Q: The target is a urea amidohydrolase from the Brucella/Ochrobactrum group, possibly just one domain of it.

Target sequence: MEVLMHLTGYGENFIRSDRSTRLFRGNQLLAAGSEDNYITVDLSEAGCYDAAVYLRFLFGAGISLNTLRGTSSQNWIPILNFRAGEQWNGYSALPFGKAIGFYDVQAGHIFHAAISLGDVHIRGVHGGKLGQNWQDRINLTRVLPYSSRNPDGSFNYDRRKIYVYISKL

The starting design is a 76-residue minibinder: SAYTYVQKGERYAANEDDYEMVENGYYLLEYILKHLRGKLTAAQQREAQALKDRADRELKRMEDDDGDDDRPRRRR

In silico complex, binder last:
């Protein structure tokens, strides 16, 4: 079953607003300690990919309204195209407001996406230690400490090997 | 507070090698000046305007540097 992004009336108003209003909303949603700015105000039921893409759209990524409304959650994975993006090295600052993808080497696919809060922090939904609740401000270096990094740039995470990517989108 | 967002706009726009980040700073400052001006002191309003104007100049600089557009005339 294809599940489209579940915009609330509030979210619908933002995606139709001007560029500066969308940017302001994106910054509100990524503010530290923003208990009043939950993603569920904008997206009533959001998968991790939907939430990441919504923020990318608010920040001006090249995503049309028709694509935003018409793409199911799993179909965001190829659009985000994480494997073509920069691979995170485990210590460099993550670019604020960019989508962060988590690739399971053994399973051969992306299994979670989050959004960068800058520095080494992320926010997301439904990703366990990699971002379960929107309110959580996850320090990625504590979940993926440098000591868990392998020579090929992957991390040992929950008995699996993963790569971390920064989407260009 | 509104001024917190002015400070964020400044920090974002300081990333002068990252077009999207400077763009984020510009549009954040624009929003505040359009919709939250009354939440700023006069000095803060002047600061926000100066930061927005600086971000605008930086965006134009990066558009000129990044473009493989016709050098006699640039349009985007």

Where does it sit?

A: Its first two helices lie against a target helix carrying R19, S20, L23, F24 and N27, and also reach the target's R56, F59, F96 and K98. All structures and binding outcomes here are computed, not measured. Each mutant is compared with the reference, the best design so far, and changes always name binder residues.

Q: What does Y31L do? This second-helix tyrosine rests on target S20, T21 and F24.

A: Predicted affinity decreases sharply, and the model finds no reliable placement. Leucine probably cannot cover the surface that the broad ring does.

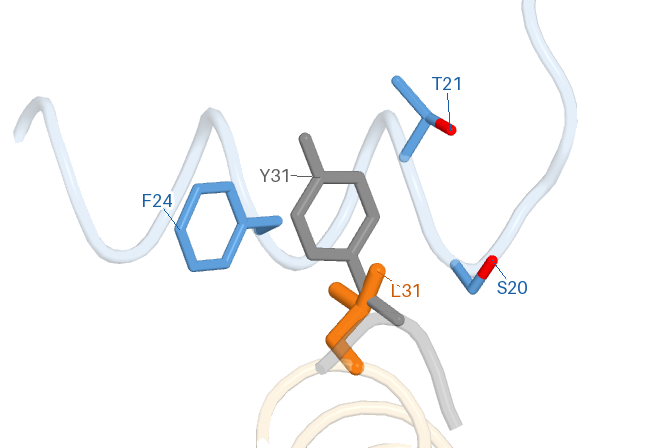
Y31L beside target S20, T21 and F24, with the old side chain gray, the new one orange and target residues blue. Dashes in these pictures mark polar contacts in a single prediction; the discussion ignores those that don't recur across predictions.

Q: What about Y5F+E23L+L28R? First-helix Y5 touches target F24; in the second helix, E23 pairs with target R19 and L28 lies on target F24 and N27.

A: This mutant is far less likely to bind, by the model, and its position is uncertain. Losing a salt bridge or pressing a charge against a ring could hurt, but the changes cannot be separated.

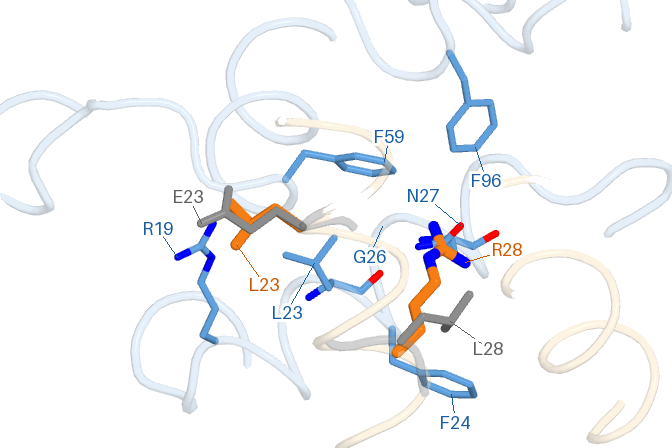
E23L and L28R overlaid on the earlier pose, near target R19, L23, F24 and N27.

Q: And N24S+Y27T+Y31G? All along the second helix, N24 touches target L23 and F59 and hydrogen-bonds to N27, Y27 covers target R19, S20 and L23, and Y31 meets target S20, T21 and F24.

A: The modelled interaction gets much weaker, with no dependable arrangement. Shrinking all three likely strips away packing surface, and glycine may also loosen the helix.

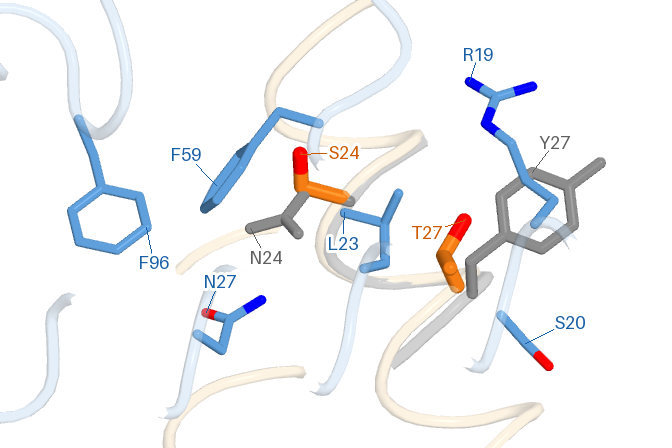
N24S and Y27T overlaid on the earlier pose, near target R19, S20, L23 and N27.

Q: How does E20D+E23L+L28I fare? Second-helix E20 forms salt bridges with target R56 and K98, E23 forms one with target R19, and L28 touches target F24 and N27.

A: It scores far below the reference and cannot be placed reliably. Disturbing both acidic contacts is a plausible cause, though no single change can be blamed from this mutant.

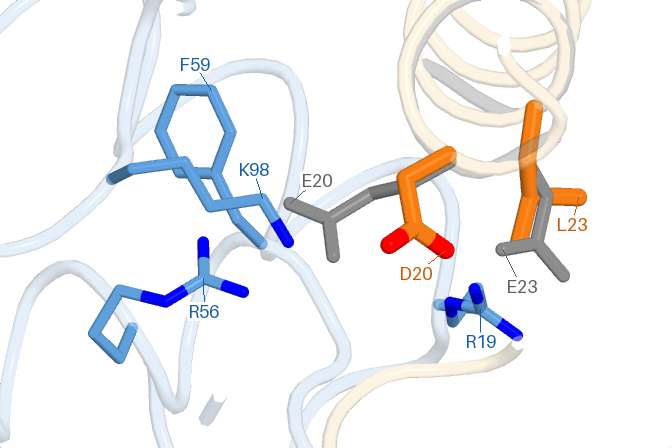
E20D and E23L overlaid on the earlier pose, near target R19, R56 and K98.

Q: What of N24Q? The asparagine sits against target L23 and F59 and hydrogen-bonds to target N27.

A: It is computed to be strongly unfavorable, leaving no trustworthy pose. The amide remains, so the extra length presumably crowds the site or misplaces the hydrogen bond.

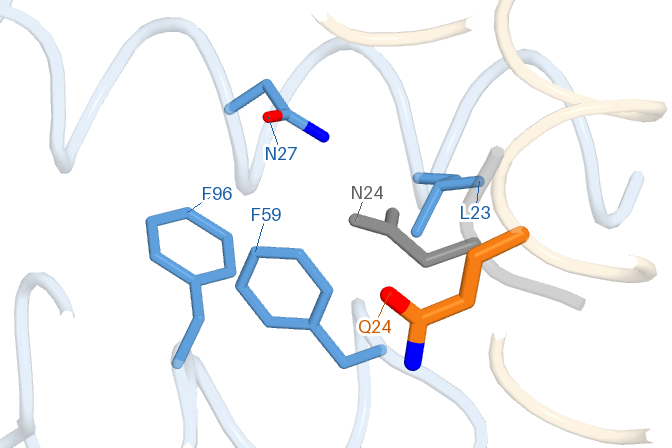
N24Q with target L23, N27, F59 and F96.

Q: And E20D alone, at the glutamate pairing with target R56 and K98?

A: Predicted affinity decreases steeply, and placement is again uncertain. Aspartate keeps the charge but may be too short to reach those partners. This change could by itself account for the preceding triple mutant's result.

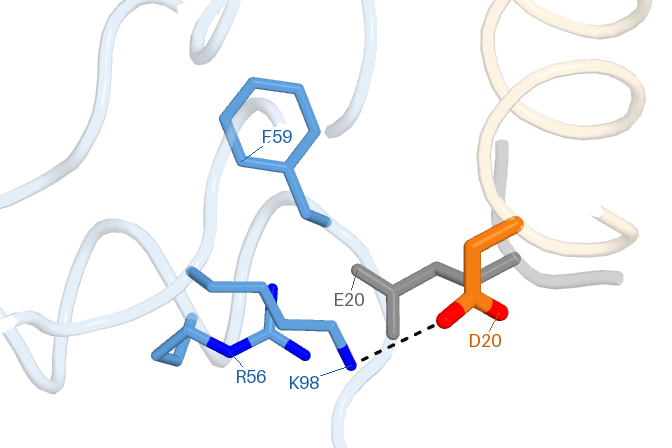
E20D with target R56, F59 and K98.

Q: What happens with Y12N? This first-helix tyrosine touches target N27 and F96 and hydrogen-bonds to the former.

A: The modelled interaction gets stronger, and this becomes the reference. N12 keeps the hydrogen bond but gives up the packing, while binder K8 now meets target F96. The tyrosine may have fitted awkwardly here.

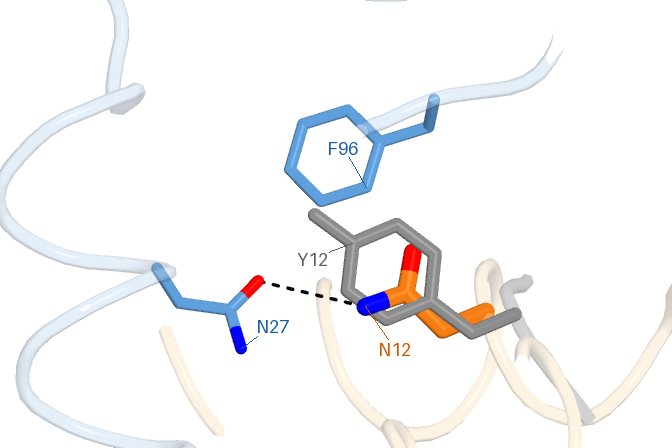
Y12N with target N27 and F96.

Q: How about K8F+N12F+M21Q? First-helix K8 and second-helix M21 touch target F96, and N12 hydrogen-bonds to target N27.

A: It scores above the reference and replaces it. The pose shifts: F8 lies on target N27, L30, A31 and F96, and F12 on target L23, F59 and F96. Q21 hydrogen-bonds to the target's F96 backbone and rests on its K98.

Binder Y5 gains target A31, and binder R11 reaches target F96 and the L117 backbone. Binder N24 loses its bond to target N27 and its packing on F59, and binder Y27 leaves target S20. Burying a largely nonpolar patch under two rings probably helps, but credit belongs to the set.

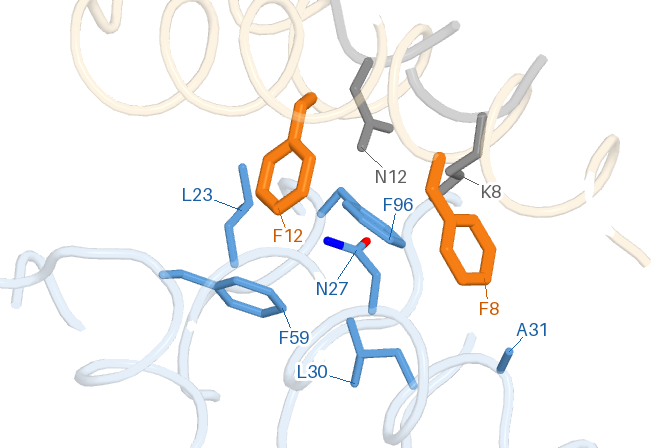
K8F and N12F with target L23, N27, L30, A31, F59 and F96.

Q: What does F8L do, where the ring spans target N27, L30, A31 and F96?

A: Predicted affinity decreases greatly. L8 keeps only target N27 and F96. Binder Y5 loses target A31 and binder R11 loses its contacts, although binder Y27 and Y31 pick up target S20 and T21. The larger ring seems to seat the first helix.

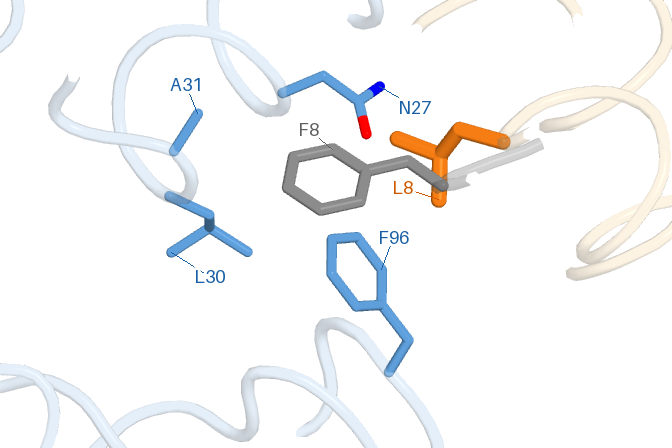
F8L with target N27, L30, A31 and F96.

Q: And E23Y+N24I+Y27F? All three contact target R19: E23 by a salt bridge, N24 by a hydrogen bond and Y27 by packing. N24 also touches target L23 and bonds to the F59 backbone.

A: Binding is much less likely, by the model, which settles on no convincing pose. Together the changes remove polar partners from around the target's arginine, a likely cost.

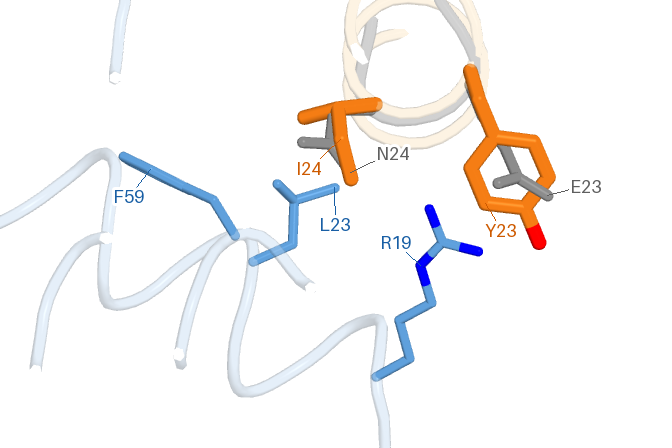
N24I and E23Y overlaid on the earlier pose, near target R19, L23 and F59.

Q: What about F12Y+Q21F+Y31E? F12 lies on target L23, F59 and F96, Q21 meets target K98 and the F96 backbone, and Y31 touches target F24.

A: The combination is computed to be highly unfavorable, with no reliable placement. It removes a hydrogen-bonding amide and brings polar groups to nonpolar surfaces; either might contribute.

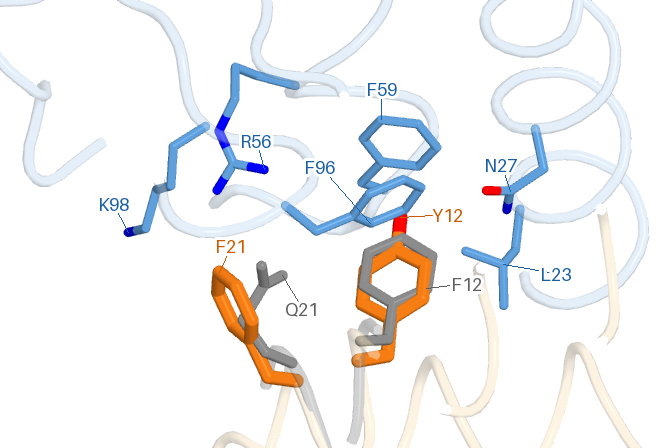
F12Y and Q21F near target L23, F59, F96 and K98.

Q: And F12Y by itself, against target L23, F59 and F96?

A: It scores below the reference, less severely than the triple mutant. Y12 hydrogen-bonds to target N27 and packs on it and F96, but leaves L23 and F59. The hydroxyl probably keeps the ring off that nonpolar patch, consistent with the earlier gain on replacing tyrosine here.

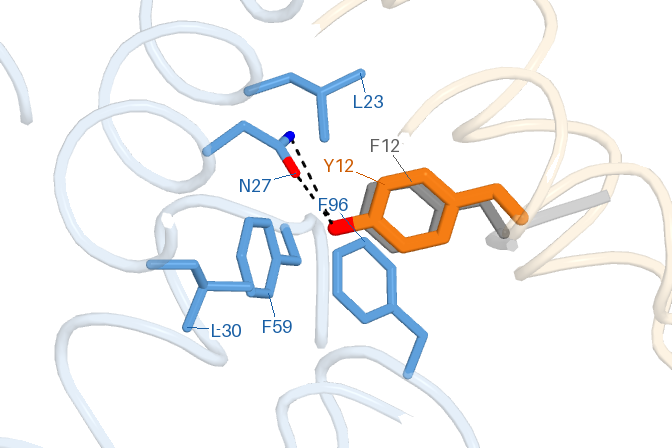
F12Y with target L23, N27, L30, F59 and F96.

Q: What does N15Q do? This asparagine, in the loop between the helices, only grazes target P95 and F96.

A: Predicted affinity increases, making this the reference. Q15 rests on target P95 and hydrogen-bonds to the F96 backbone. One more methylene apparently brings the amide within reach.

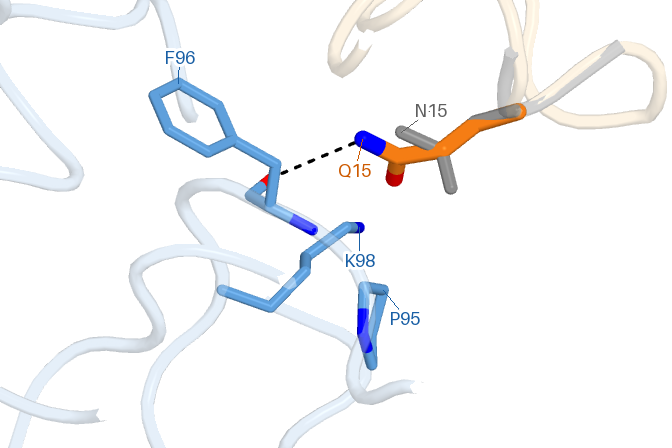
N15Q with target P95, F96 and K98.

Q: How does Q21Y fare? The glutamine bonds to the target's F96 backbone and touches its K98.

A: The modelled interaction gets far weaker. Y21 keeps target K98 and hydrogen-bonds to target R56 and the G97 backbone instead, while binder L28 gains target F24. These contacts do not explain so large a drop, though the lost F96 bond may matter.

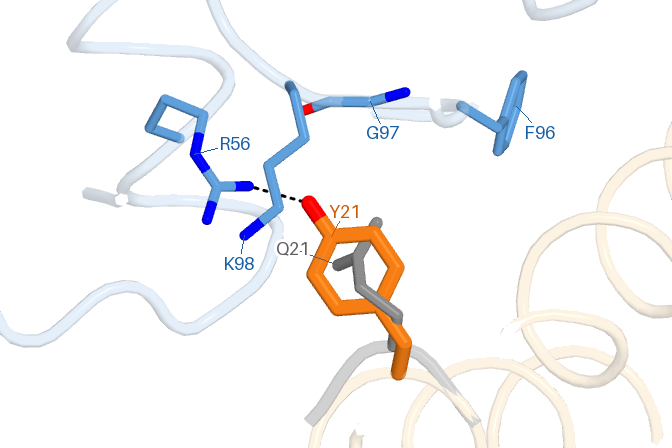
Q21Y with target R56, F96, G97 and K98.

Q: And Y5L? The tyrosine now covers target F24, N27, Q28 and A31.

A: The mutant is less likely to bind, by the model. L5 retains target F24 and N27 but appears too short to reach Q28 and A31.

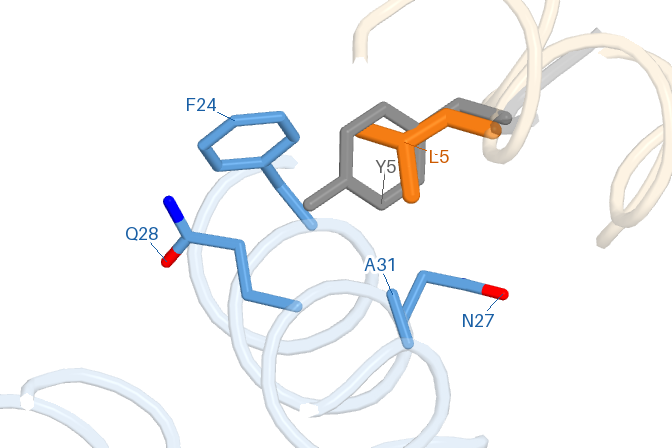
Y5L with target F24, N27, Q28 and A31.

Q: What of L28I, where leucine now touches target L23 and N27?

A: It is computed to be unfavorable. I28 keeps both contacts and adds target F24, so the contacts offer no explanation. Branching near the backbone may suit the helix less well.

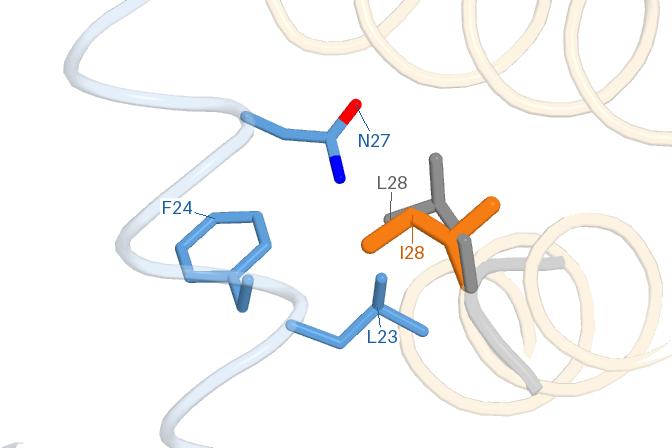
L28I with target L23, F24 and N27.

Q: What happens with E23R? The glutamate packs against target R19 and forms a salt bridge with it.

A: Predicted affinity decreases. R23 puts a positive charge beside target R19, and binder N24 loses its hydrogen bond there, though binder L28 gains target F24. Repulsion replacing attraction is the likely cause.

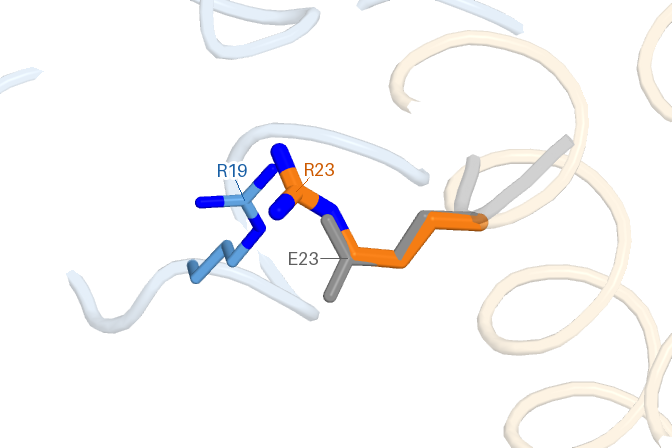
E23R with target R19.

Q: And Q15L? The glutamine rests on target P95 and bonds to the F96 backbone.

A: It scores far below the reference. L15 makes no lasting contact, and binder Y5 and F8 lose target A31, F8 also losing L30. Binder E20, Y27 and L28 gain target K98, S20 and F24, respectively. Leucine's side chain cannot hydrogen-bond, so the loop probably loses an anchor that also steadies the first helix.

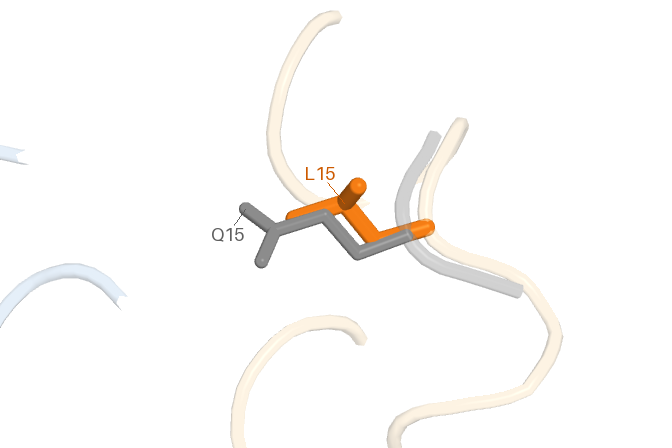
Q15L, with the old binder overlaid on the new pose and no target residue near enough to draw.

Q: Which design comes out best?

A: The one carrying K8F+Y12F+N15Q+M21Q relative to the start. Its predicted affinity is far higher, and its interface is modelled with confidence.

Final sequence: SAYTYVQFGERFAAQEDDYEQVENGYYLLEYILKHLRGKLTAAQQREAQALKDRADRELKRMEDDDGDDDRPRRRR

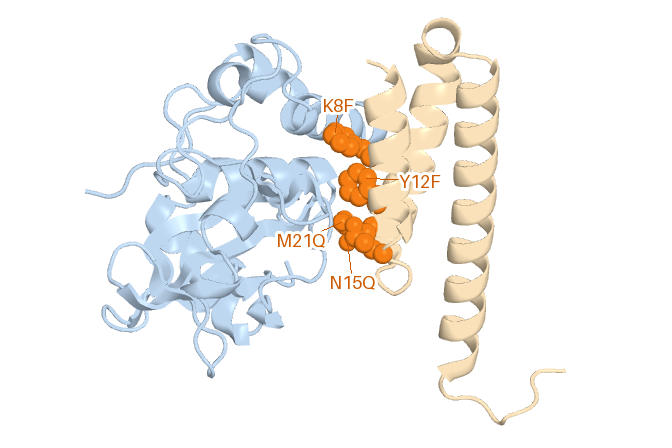
The final complex, with the target pale blue, the binder pale orange and side chains differing from the start as orange spheres.

Q: What does this target want from a binder?

A: The predictions favor aromatic rings on the first helix: Y5 over target F24 and A31, F8 over target L30, A31 and F96, and F12 on target L23, F59 and F96. They favor glutamines at binder positions 15 and 21, both bonding to the target's F96 backbone. On the second helix, they favor E23 and the short amide of N24 facing target R19, leucine at 28, and Y31 against target F24. Glutamate is preferred to aspartate at binder position 20, at least in the starting pose.

They disfavor leucine in place of the rings at binder positions 5, 8 and 31 or the amide at 15, tyrosine at 12 or 21, and positive charge beside target R19. Even near matches, such as N24Q and L28I, lower predicted affinity, so length and shape appear to matter alongside chemistry.